Designing a nanobody against a YdhG-like protein

The surface this nanobody covers on its target, a YdhG-like domain-containing protein from Leuconostoc, is made mostly of loops, with a few strand and helix residues among them. It mixes aromatic rings and methionines with polar and charged groups. Every structure and effect described here is computed, and no binding measurements are involved.

The target sequence: MTPARNFEAYFDDHEIPAQHLAQMQLVRQYVHEIYPAITERVAYAMPGFYPVEGKKATETLLFIMAQKNWLGIYAMPTFNATYQEFLAAEGLQTGKGSIQVPYDYPADKLRQLIGKIILENLRHFDFQVPESVLPFA

The starting nanobody: QVQLVESGGGLVRPGGSLRLSCAASGSDFSLLVLGWYRQAPGKQRELVARINFIGKTDYADSVKGRFTISRDNAKNAVYLQMNSLKPEDTAVYYCNAERIFRKESDYWGQGTQVTVSS

A model of the two together, with the target as the first chain:
């Protein structure tokens, strides 16, 4: 009954098909490669990625969640507005802050999307942008 | 600058029901995490129920099975359906909103009194 306390507890939810979980783990891998100091935290029942420990639950760089038909990524609404043409060209459905990523989305494109989101949200919070994130500018 | 206004509180007998409503304005409702908290006299404010922006809910153990939180993004409203009310549910109930991706994130309504008494 307790909400998931960490990513592993969230992923142990047997409602996530193995192929969908593999994509969520791939996002997790890319985030750590792009931003090695990233902090993982489940907040609001969603896996979240934070630039440092001690941030308020609302000060995430992004949340991810398993949806039945897509991987849900929640990023800043300004990201969706700024990259509207890119997202549309990629066939990614969006809302304010939400991006619907197909579970078969190409891995190299997923990595680029994650890097751009991290960069933009770091800038939103006026947080220092590490060298590893700069190539996504 | 989120403004929250609660309504629907009142006096009800044990076993009765009430539905609280909270109207939000001043921000994009679809990106709010919404909740109901309550505070009885002399006690700390406690979480009752919370609903995130994709509809996932969380409840205090004391209200599970009796209370239901819901949201209507088209009406910018969050609701708390309270069934099987008990005297220990007596409190001021507060609507809360948290803005995702913001440092200044927490907003509170003024509260509505719920009294469960024979």

Numbering is sequential along each chain, with no antibody scheme. At the start, the binder's CDR1 lies against target P77 and K96, CDR2 against Y44, M46, M65 and Y74, and CDR3 along the loop from K56 to T60. Each round edits the running best and is compared with it.

Round 1 evaluates R102Q in CDR3, where the arginine's backbone hydrogen-bonds to target T58. The result is predicted to bind about as tightly as the running best, which stays. Glutamine keeps that bond, and binder D58 picks up target P3. A backbone contact probably asks little of the side chain.

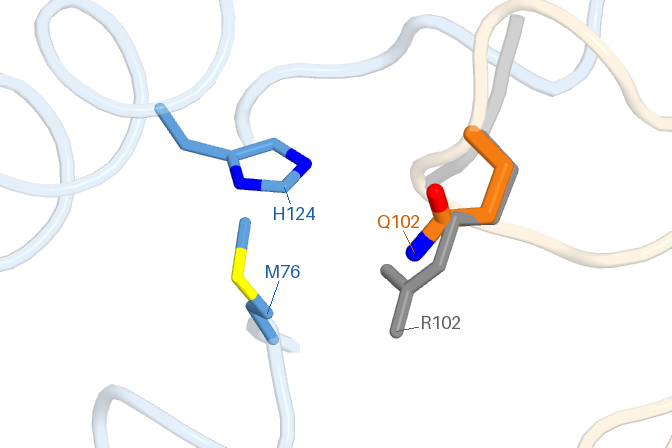
R102Q near target M76 and H124, with the old side chain gray, the new one orange and target residues blue. The close-ups each come from a single predicted structure, whose polar contacts are dashed; some don't hold up in repeat predictions, and the text doesn't count them.

Round 2 tries K103D. This CDR3 lysine rests against target E59 and F125, and its backbone bonds to target K56. The predicted binding outlook is strongly negative, and the edit is dropped. No reliable pose emerges, but a short acid near E59 plausibly brings repulsion and cannot reach F125.

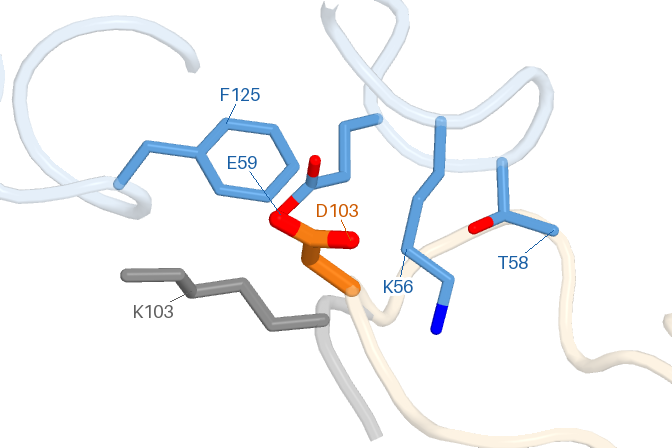
K103D laid onto the earlier pose, with target K56, T58, E59 and F125.

Round 3 turns to F101R in CDR3. The phenylalanine sits among target T60, Y74, A75 and M76, with backbone bonds to T58 and H124. If this edit were made, binding would probably be badly compromised, so it is set aside. The variant cannot be placed with confidence. A flexible, charged side chain likely suits this largely nonpolar pocket poorly.

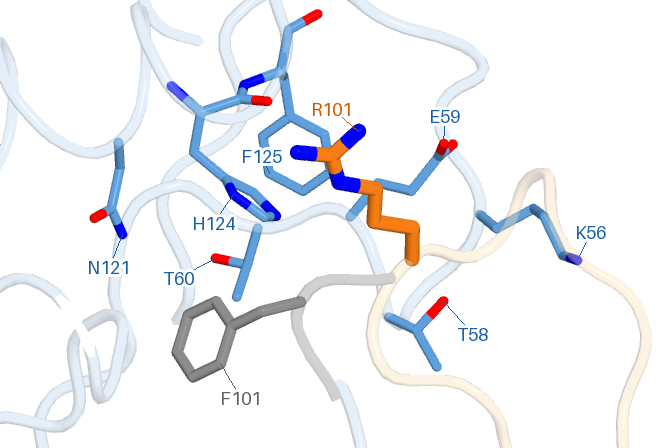
F101R laid onto the earlier pose, with target T58, T60, H124 and F125.

Round 4 tests I100F, at a CDR3 isoleucine that leans on target Y44. The result is a far looser predicted binder and is not kept. There is no dependable pose to inspect, though a rigid ring may not fit the space beside Y44.

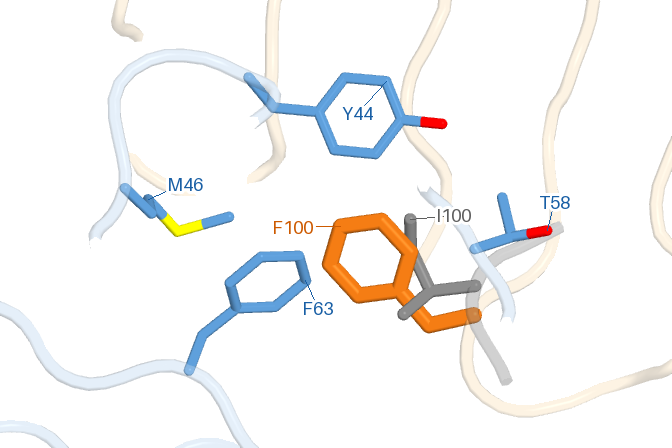
I100F with target Y44, M46, T58 and F63.

Round 5 makes F101W, at the phenylalanine lying among target T60, Y74, A75 and M76. The predicted outlook is positive, and this becomes the running best. Tryptophan keeps the old contacts, reaches target P77 and F125, and hydrogen-bonds to the T60 backbone, while binder K103 loses touch with E59. The larger ring probably fills the pocket better, and its NH offers a donor that phenylalanine lacks.

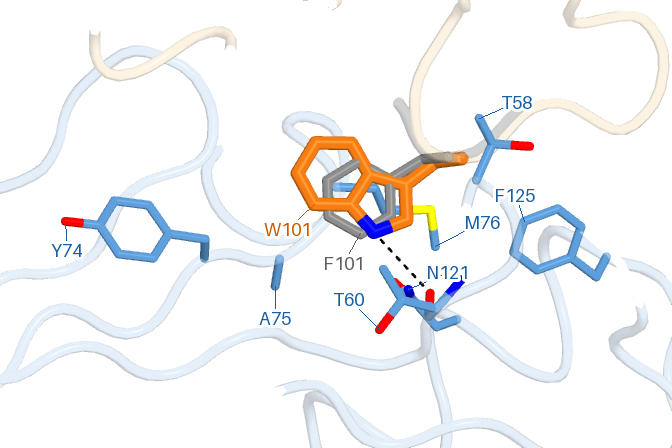
F101W with target T58, T60, Y74, M76 and F125.

Round 6 combines W101G + K103R, changing the tryptophan in that pocket and the lysine whose backbone bonds to target K56. With these edits, binding would probably be severely weakened, and neither is kept. Glycine retains the backbone bonds but none of the ring's packing, while arginine adds a bond to the target F125 backbone. The emptied pocket is the likely cause, although the pair does not prove it.

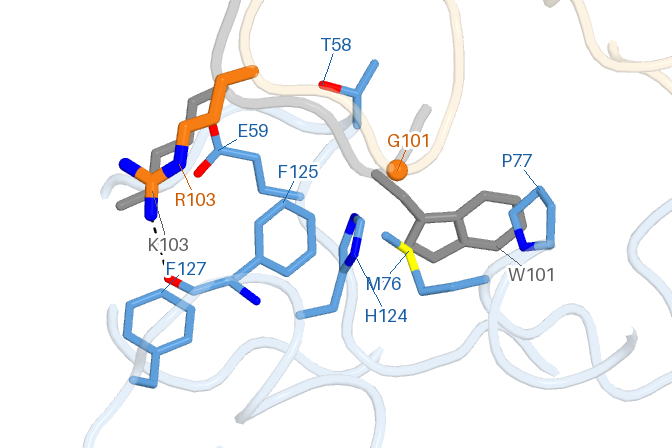
W101G + K103R with target T58, E59, M76, P77 and F125.

Round 7 evaluates I100S, where the isoleucine now touches target Y44 and T58. The variant is predicted to bind far more loosely and is discarded. Its pose is uncertain, but a small polar serine presumably gives up nonpolar packing against Y44.

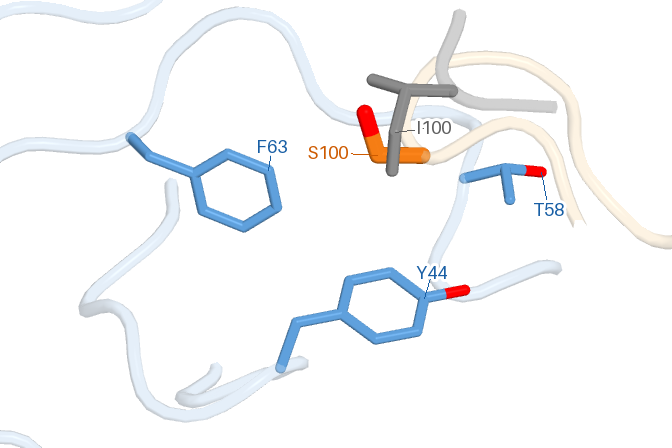
I100S laid onto the earlier pose, with target Y44, T58 and F63.

Round 8 pairs D58T + I100L. Binder D58, in CDR2, only grazes target Y44 and A45, while I100 meets Y44 and T58. The predicted outlook is neutral, and the running best stands. The new threonine touches target P3, and leucine keeps the isoleucine's partners, suggesting that an aliphatic side chain of the same size can serve here.

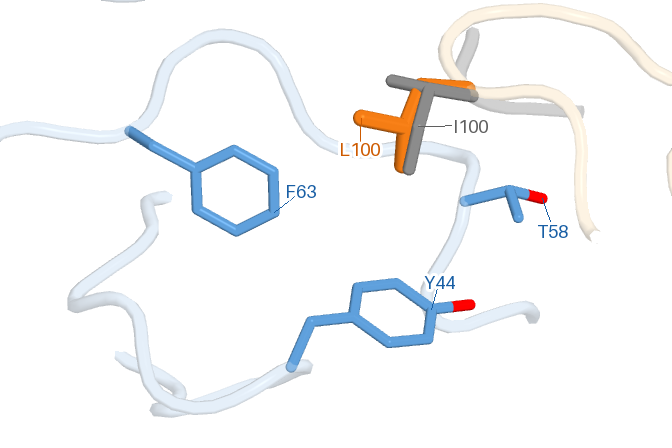
I100L with target Y44, T58 and F63.

Round 9 tries R99T in CDR3, where the arginine only brushes target T58. If it were made, binding would probably suffer, so arginine stays. Threonine brushes T58 just as lightly, and the contacts do not explain the loss. An effect on the loop's shape is one possibility.

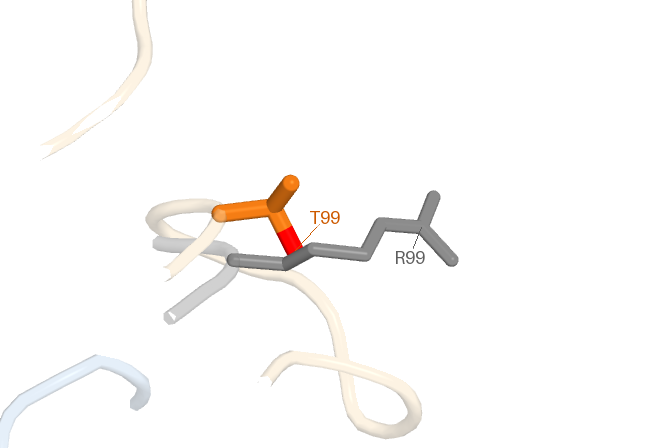
R99T, with no target residue close enough to be drawn.

Round 10 tests Y59W, at a CDR2 tyrosine with no lasting target contact. The result is a tighter predicted binder and becomes the running best. Tryptophan just reaches target M1, and binder N52 gains contact with M46. Such small changes leave the reason unclear.

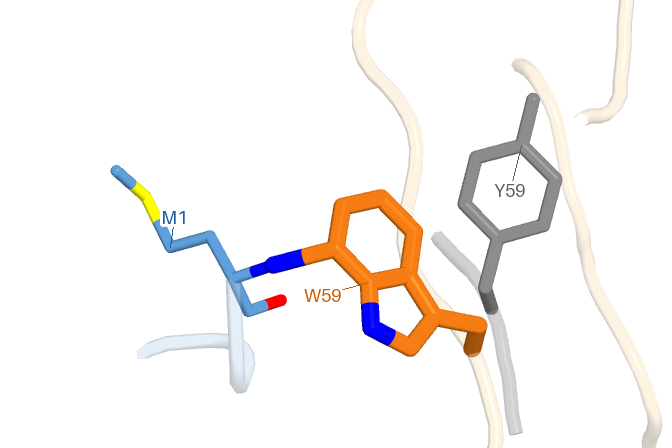
Y59W with target M1.

Round 11 makes W101F, at the tryptophan that bonds to the target T60 backbone and reaches P77 and F125. The predicted outlook is negative, and tryptophan stays. Phenylalanine loses those contacts, though it shows a backbone bond to H124. This mirrors round 5 and supports the value of the larger ring and its donor.

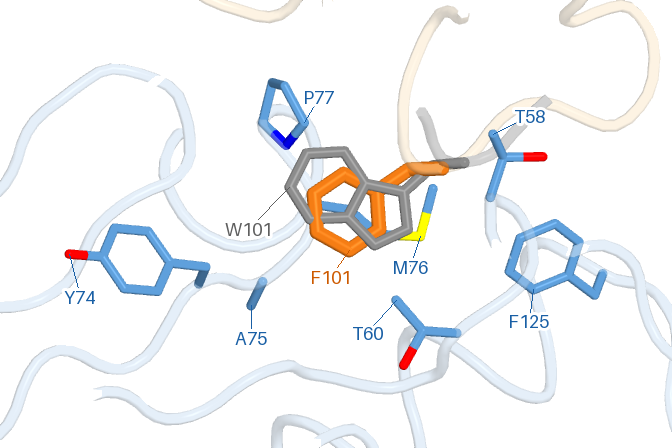
W101F with target T60, Y74, M76, P77 and F125.

Round 12 tries I100H, with the isoleucine now against target Y44, T58 and F63. Binding would probably be greatly impaired, and the edit is dropped. No trustworthy pose results. Taken with phenylalanine, serine and leucine, histidine suggests that this site needs a medium aliphatic side chain and accepts neither rings nor polar groups.

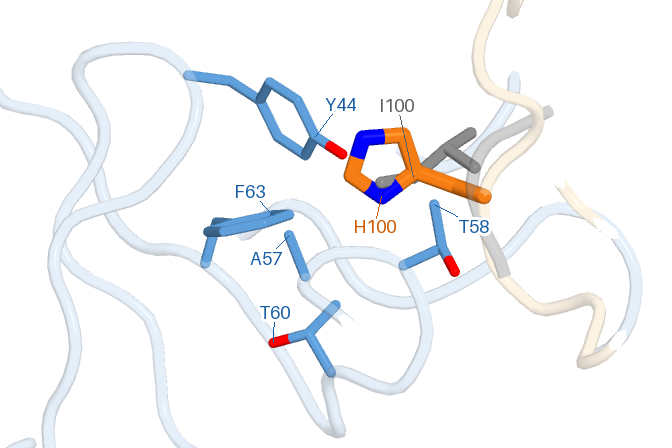
I100H with target Y44, T58, T60 and F63.

Round 13 evaluates I54V in CDR2, where isoleucine contacts target M46 and Y74. The variant is predicted to bind about as tightly as the running best and is not adopted. Valine keeps Y74 and trades M46 for M65, while binder W59 gains a backbone bond with M1. This nonpolar patch seems to tolerate a slightly smaller side chain.

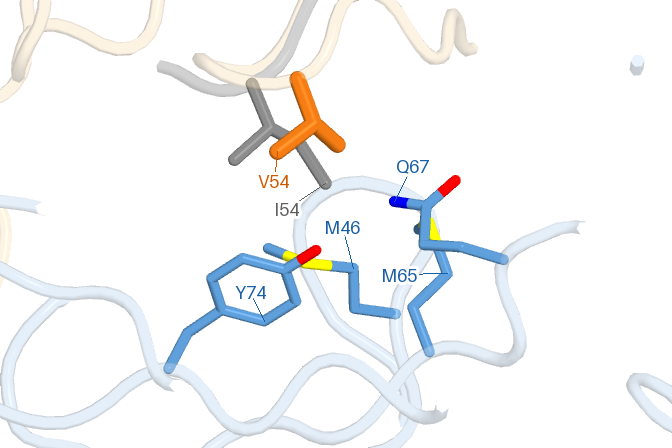
I54V with target M46, M65, Q67 and Y74.

Round 14 makes R50F, at a CDR2 arginine lying against target Y44. The predicted outlook is positive, and the edit is carried forward. Phenylalanine touches both Y44 and A45, although binder N52 loses M46. A neutral ring probably suits this surface better than a charge that must shed water to lie there.

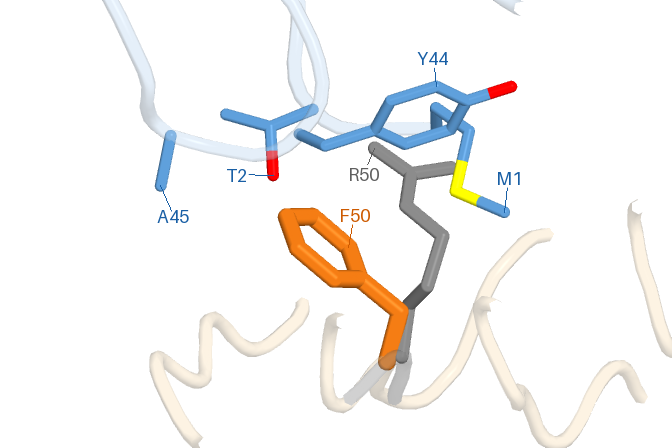
R50F with target M1, T2, Y44 and A45.

Round 15 combines F50Y + F53G in CDR2. Binder F50 covers target Y44 and A45, and F53 covers M46, F63 and Y74. Together these edits would probably weaken binding greatly, and both are dropped. Tyrosine keeps Y44 and bonds to the A45 backbone, but glycine makes no stable contact, and binder S105 loses its bond to T58. Removing the F53 ring is the likelier cause, though neither edit is tested alone.

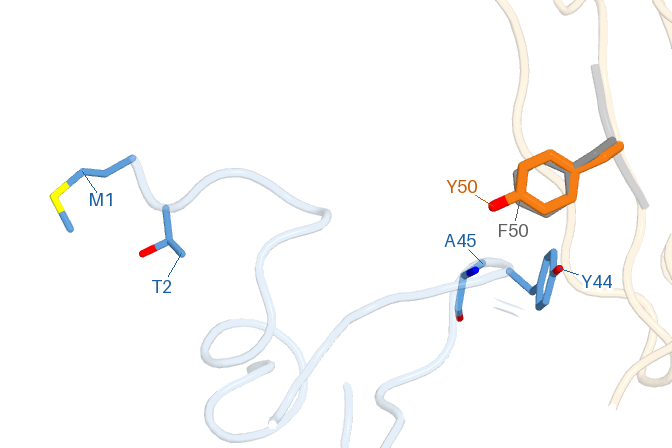
F50Y with target M1, T2, Y44 and A45.

Round 16 evaluates I100L + K103R, at the isoleucine against target Y44 and T58 and the lysine whose backbone bonds to target K56. The result is predicted to bind about as tightly as the running best, which stays. Leucine keeps the same partners, and arginine again adds a bond to the F125 backbone. Arginine's apparent tolerance here points further to W101G as the trouble in round 6.

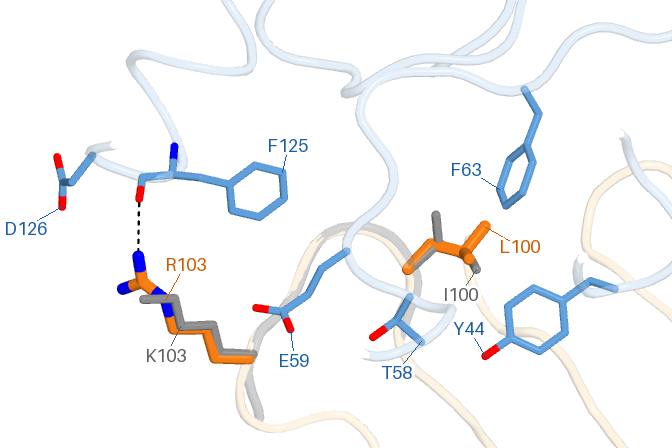
I100L + K103R with target Y44, T58, E59, F63 and F125.

Round 17 pairs K56I + E98D. Binder K56, in CDR2, only skims target A45 and M65, while E98, in CDR3, lies against Y44 and hydrogen-bonds to it. The predicted outlook is positive, and the pair enters the running best. Isoleucine settles on M65, which binder I54 gives up, and aspartate keeps the Y44 bond while also touching target T58. Nonpolar packing on methionine or a snugger fit of the shorter acid could each help, and their effects cannot be separated.

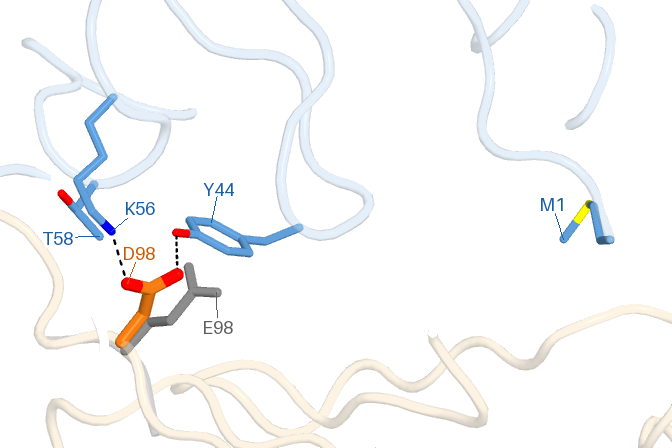
E98D with target M1, Y44, K56 and T58.

The best design overall carries R50F + K56I + Y59W + E98D + F101W. It has a confidently modelled interface and is predicted to bind far better than the start.

Its sequence: QVQLVESGGGLVRPGGSLRLSCAASGSDFSLLVLGWYRQAPGKQRELVAFINFIGITDWADSVKGRFTISRDNAKNAVYLQMNSLKPEDTAVYYCNADRIWRKESDYWGQGTQVTVSS

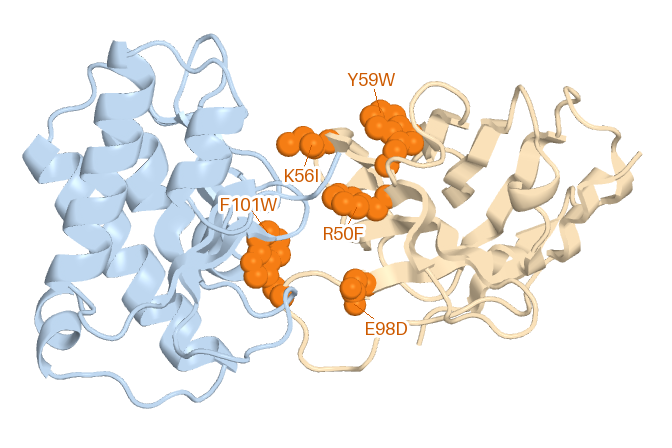
The final complex, with the target pale blue, the binder pale orange and side chains that differ from the start as orange spheres.

The predictions favor a large aromatic at binder position 101, with tryptophan the best of those tried, filling the pocket of target T60, Y74, M76 and P77 while the CDR3 backbone bonds to T58. Around target Y44 they favor isoleucine or leucine at 100 and phenylalanine at 50, and the kept designs all have an acid at 98 bonding to it. The patch of target M46, F63, M65 and Y74 appears to suit nonpolar side chains: a ring at 53, isoleucine or valine at 54, and perhaps isoleucine at 56. Position 103 appears to need a long basic residue, while 102 accepts glutamine. Tryptophan at 59 and arginine at 99 are favored for reasons the contacts leave open.

The predictions argue against an acid at 103, arginine at 101, and rings or serine at 100. They also disfavor glycine at 53 or 101, though each is seen only in a paired edit.